Client: The target is a DUF1488 family protein from Derxia.

Target sequence: MERSGPLHEHWLWLRLRDASGKRVTYLIERETLIALEGAEFSDLDQAYERHTDRIETAARQRFDAAGHGDAIVLTLDDLDGIG

Starting binder: SFREEVRKIVVEVIREIYRKRGKGNVDLRDRKIPHEIFEESLNRLKKEGYELTRENMIIMFGLFGEVIDEFIEEQ

Predicted structure:
Amino acid sequence: MERSGPLHEHWLWLRLRDASGKRVTYLIERETLIALEGAEFSDLDQAYERHTDRIETAARQRFDAAGHGDAIVLTLDDLDGIG
Amino acid sequence: SFREEVRKIVVEVIREIYRKRGKGNVDLRDRKIPHEIFEESLNRLKKEGYELTRENMIIMFGLFGEVIDEFIEEQ
């Protein structure tokens, strides 16, 4: 799974390749990561670092993208172990 | 449409950066370069009167990634 591209202050931006080699964009709002981490939250990059496996698992479970390049927004429910 | 305008503007910004700096001096895989392109593209969308709603930002991020990939794959 790849992580690349610009970081906006309110969005964690991730690019993941599917089995066919197509890249899909995933987004996580800052507020979602704050809700996930509570007092431990410091910044988007460290939140990703601490939860890499959780985030990547959730992304794979939402892999069925819209099909025209829309980003998939991962929610707190996606990260809380539903996937 | 907003989607068409996003693609148009991102392409224009990339081509302008290529023209100003020289294509060999622009590495689209360098995190700083996409950051510059994204910020300039957002500024232009704002100047055209588009609201940067949550939905528009989601659309913007998705299309931005696709356009960047298209330019990288042409190398």

All structures and outcomes here are computer predictions, not measurements.

How do F38I, E39V and F61L in the binder affect predicted binding?

Consultant: It is about the same, so the starting design remains the parent, the design to beat. L61 keeps phenylalanine's contacts with target strand residues W11, W13 and L27, loses H8 and adds a backbone hydrogen bond to W13. I38 gives up target P6, and position 39 has no steady contact either way. Gains and losses may cancel.

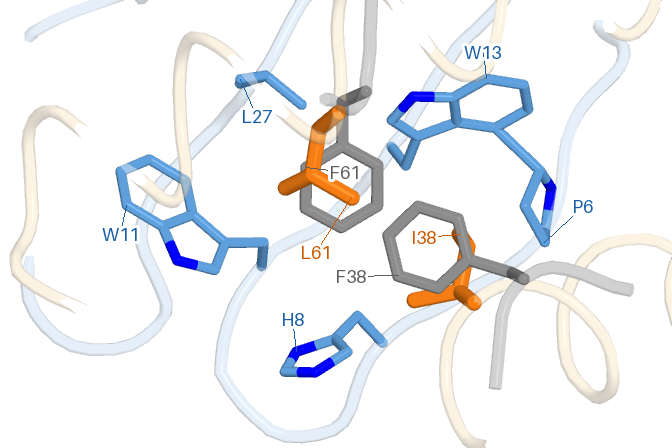
F61L and F38I near target P6, H8, W11, W13 and L27, with old side chains gray, new ones orange and target residues blue. Dashes in these pictures mark polar contacts in a single prediction; the discussion ignores those that don't recur across predictions.

Client: What do E39R and F61L do to target engagement?

Consultant: They probably strengthen it, and this mutant becomes the parent. L61 makes the same contacts as in the previous mutant, while the retained F38 gains target H8. R39 has no steady partner, though its charge could matter. Neither replacement can take sole credit.

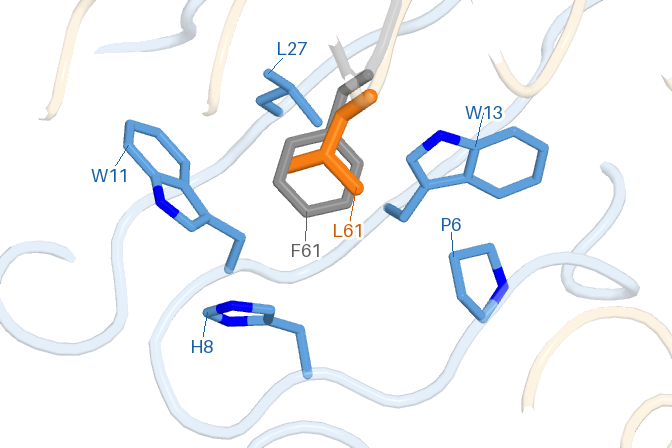
F61L beside target H8, W11, W13 and L27.

Client: Are V10E, E48L and E66K likely to make the binder stickier?

Consultant: Yes, it is predicted to be stickier, and all three carry forward. E66 hydrogen-bonds to the backbone of target G69, whereas K66 forms a salt bridge with D70. Binder F64 also gains target W13. Positions 10 and 48 lack steady contacts, so placing a positive charge by an acidic loop is a plausible, unisolated cause.

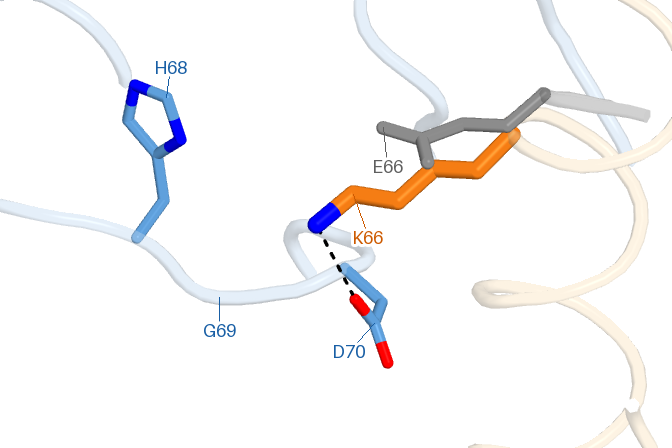
E66K beside target H68, G69 and D70.

Client: Would a mutant with R31V, L61K and K66I bind less well than the parent?

Consultant: Yes, far less well in the prediction, with no reliable bound arrangement. The parent stays. Its R31 touches target S4, K66 pairs with D70, and L61 nestles among L7, W11, W13 and L27. Burying lysine in that hydrophobic patch could be costly, but the replacements are not separated.

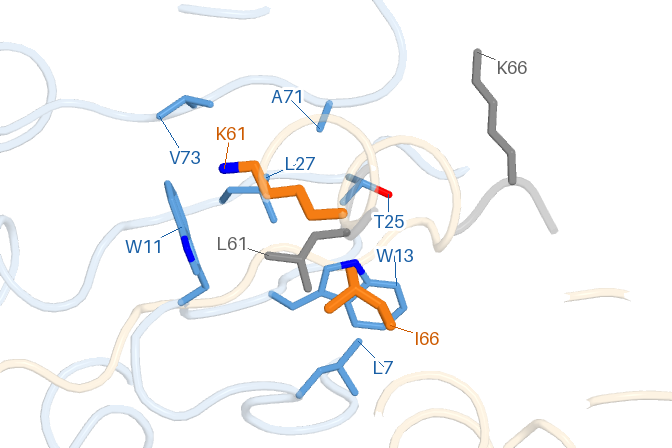
L61K and K66I overlaid on the parent's pose, near target L7, W11, W13, L27 and V73.

Client: How does L61F alone affect predicted binding?

Consultant: It weakens, so leucine stays. The ring reaches target P6 and H8 and keeps the backbone bond to W13, but loses L7. Binder F38 and F64 also lose L7, and F64 loses W13, although R31 and H35 pick up L7. Leucine seems to fit its surroundings better, despite touching less.

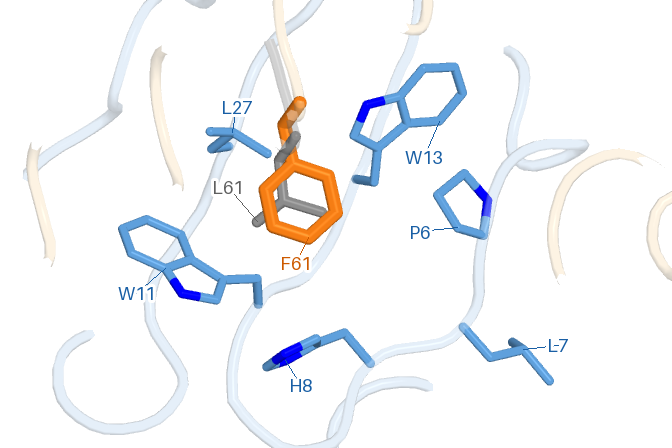
L61F among target P6, L7, H8, W11, W13 and L27.

Client: What follows for engagement from R54P, I58M and F64N?

Consultant: It is probably far weaker, with no dependable placement, and the parent stands. There, R54 lies against target W11 and pairs with E29, I58 covers W11, L27 and V73, and F64 meets L7 and W13. Proline may disturb the third helix, and asparagine replaces a hydrophobic ring with a small polar group.

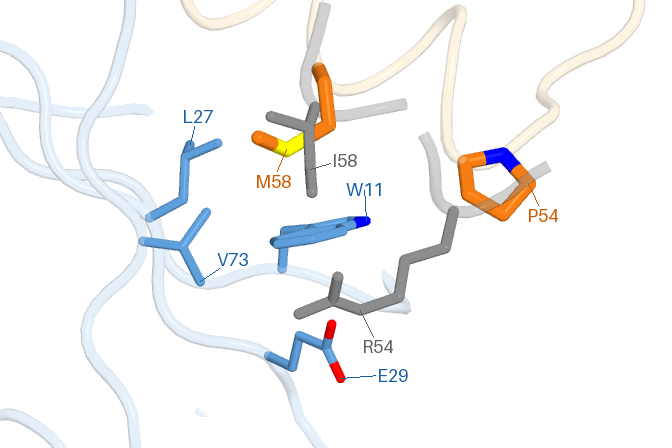
I58M and R54P near target W11, L27, E29 and V73.

Client: Should R29K, R54I and I72M make it stickier?

Consultant: No, the prediction is less sticky, so they are dropped. I54 still touches target W11 but cannot form the salt bridge with E29, a likely cost. Binder F64 also loses target W13. K29 and M72 make no steady contacts, where their predecessors sit near target R23.

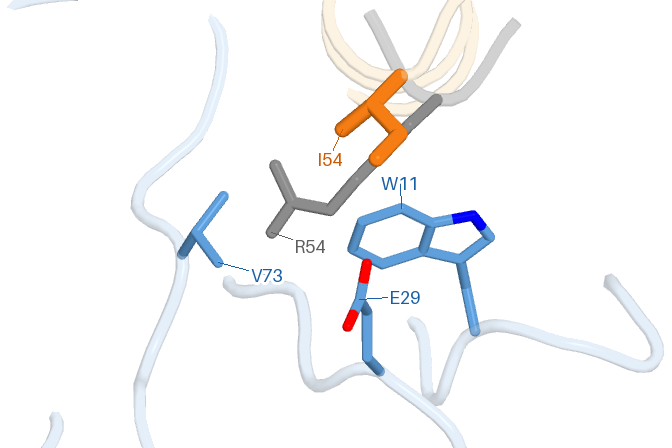
R54I beside target W11, E29 and V73.

Client: Would R3T, R31K and D69E bind less well than the parent?

Consultant: Yes, predicted binding is far weaker, and the parent remains. T3 loses arginine's salt bridge to target D70. K31 stays by target S4 and the like-charged R3, adding G5, while E69 preserves the bridges to R15 and R23. The lost bridge is the clearest suspect, though it may not explain so large a drop.

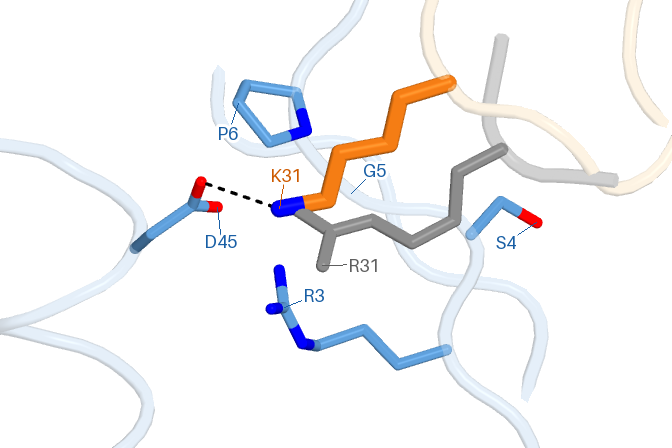
R31K near target R3, S4, G5, P6 and D45.

Client: How does predicted binding respond to R54E and L61F?

Consultant: It falls sharply, and neither is kept. E54 still touches target W11, but now faces E29 with a like charge. F61 keeps leucine's contacts and adds target H8. Since L61F alone costs less, turning attraction into repulsion probably deepens the loss.

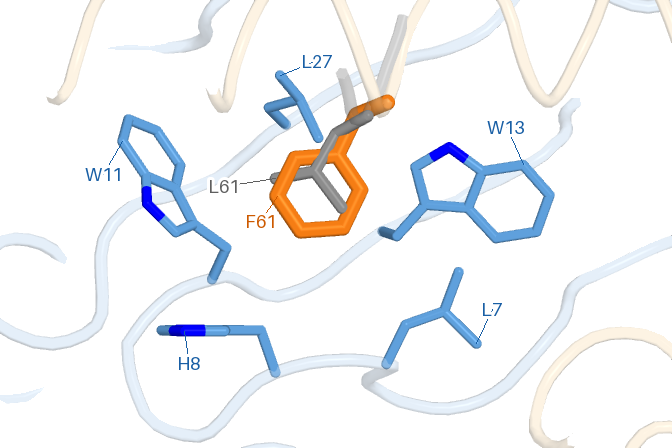
L61F among target L7, H8, W11, W13 and L27.

Client: What does P34L mean for engagement?

Consultant: It is probably stronger, giving a new parent. Proline only grazes target S4 and L7, and leucine adds just a light touch on W13. Such faint contacts explain little. Removing proline may instead steady the binder's second helix.

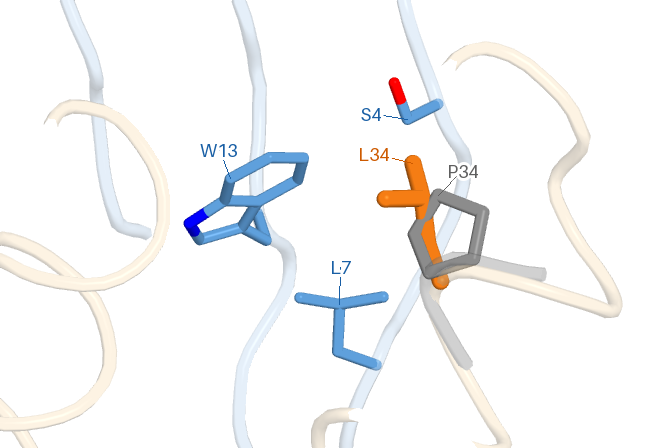
P34L near target S4, L7 and W13.

Client: Is L52Q likely to make it stickier?

Consultant: No, predicted binding is about unchanged, and the parent stays. This binder loop position goes from no steady contact to brushing target H8, apparently too little to matter.

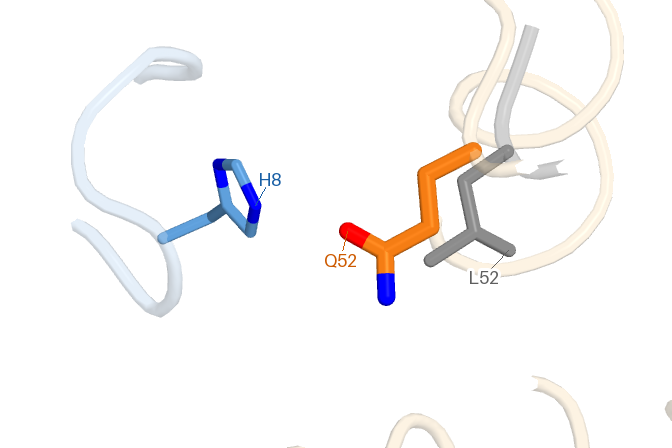
L52Q near target H8.

Client: Would I33V with L63K bind less well than the parent?

Consultant: No, about as well in the prediction, so the pair is not adopted. L63 only skims target D70, whereas K63 forms a salt bridge with it. Position 33 has no steady contact either way. An added bridge need not bring a net gain.

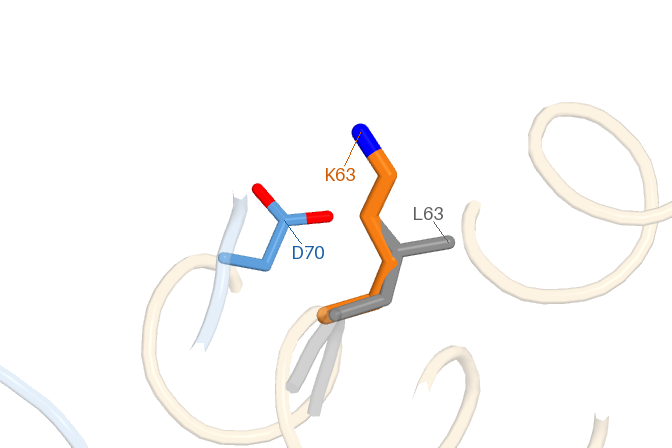
L63K beside target D70.

Client: How do R31K, I58R and D69K affect predicted binding?

Consultant: It drops steeply, leaving no trustworthy complex, and the parent holds. Its R31 pairs with target D45, I58 rests on W11, L27 and V73, and D69 pairs with R15 and R23. The mutant would put charge into a hydrophobic patch and lysine opposite arginines. Either could be damaging.

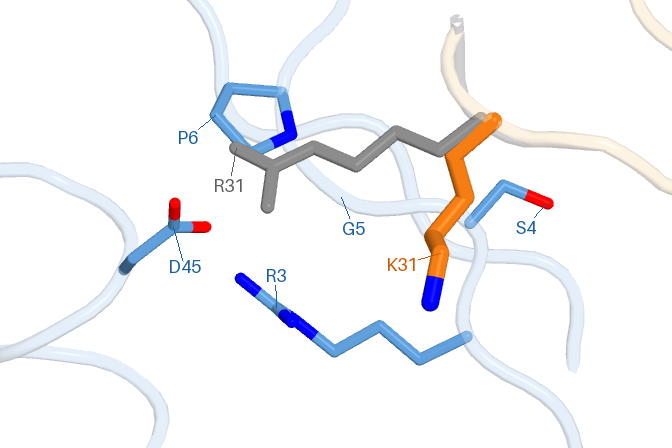
R31K overlaid on the parent's pose, near target R3, S4, G5, P6 and D45.

Client: What does the binder replacement R3V do to engagement?

Consultant: It probably weakens it, so arginine stays. Valine loses the salt bridge to target D70 and finds no other partner. This lone replacement suggests the bridge matters, consistent with the R3T-containing mutant.

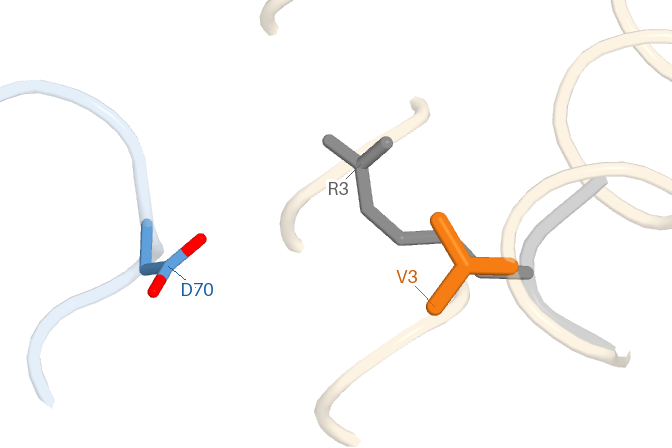
Binder R3V near target D70.

Client: Are I33V, M60I and L63K likely to make it stickier?

Consultant: Yes, it is predicted to be stickier, and this becomes the parent. K63 bridges to target D70 as binder K66 gives up its own bridge there. Because I33V and L63K together are neutral, M60I makes the difference in this background. Neither methionine nor isoleucine steadily touches the target, so the contacts do not show why.

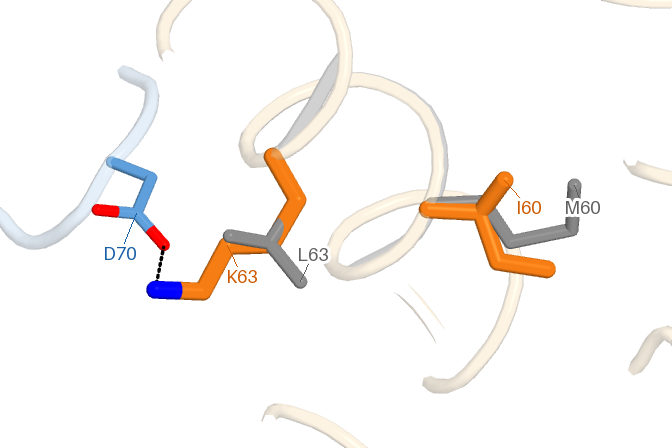
L63K and M60I, with target D70.

Client: Would R31N with G65P bind less well than the parent?

Consultant: Yes, far less well in the prediction, and both are discarded. N31 keeps the hydrogen bond to target S4's backbone but loses the bridge to D45. P65 presses against target W13, R15 and T25, which glycine only brushes, while binder L61 and F64 lose their side-chain contact with W13. Proline may distort the helix, though the lost bridge could also contribute.

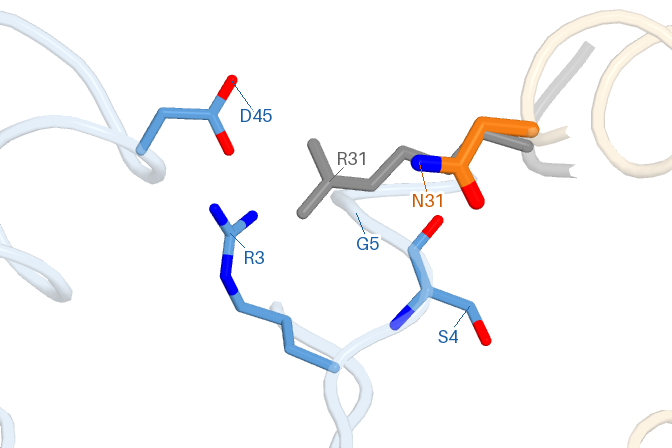
R31N near target R3, S4, G5 and D45.

Client: Which design is best overall, and what does this target want?

Consultant: The best carries V10E, I33V, P34L, E39R, E48L, M60I, F61L, L63K and E66K. It is predicted to bind far better than the start, with a confidently modelled interface.

Final binder: SFREEVRKIEVEVIREIYRKRGKGNVDLRDRKVLHEIFRESLNRLKKLGYELTRENMIIILGKFGKVIDEFIEEQ

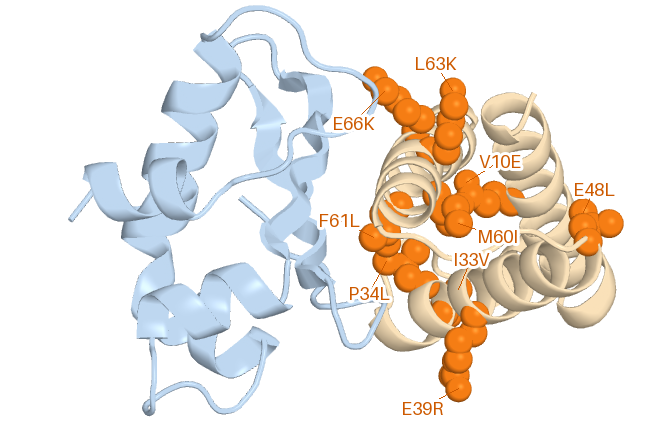
The final complex, with the target pale blue, the binder pale orange and side chains differing from the start as orange spheres.

The predictions favor a hydrophobic face on the third helix, where binder M57, I58, L61 and F64 cover target L7, H8, W11, W13, L27 and V73, with F38 joining at L7. At 61, leucine is preferred to phenylalanine.

Around that face they favor complementary charges: binder R3 at target D70, R54 at E29 and, less certainly, R31 at D45 and D69 at R15. Lysines at 63 and 66 suit the D70 loop, though neither is tested alone. Away from the main contacts, leucine at 34 and isoleucine at 60 are favored.

They argue against removing the positive charge at 3 or 54. Mutants that put charge at 58 or 61, lysine at 69 or proline in the third helix also fare badly, although each carries other replacements that may share the blame.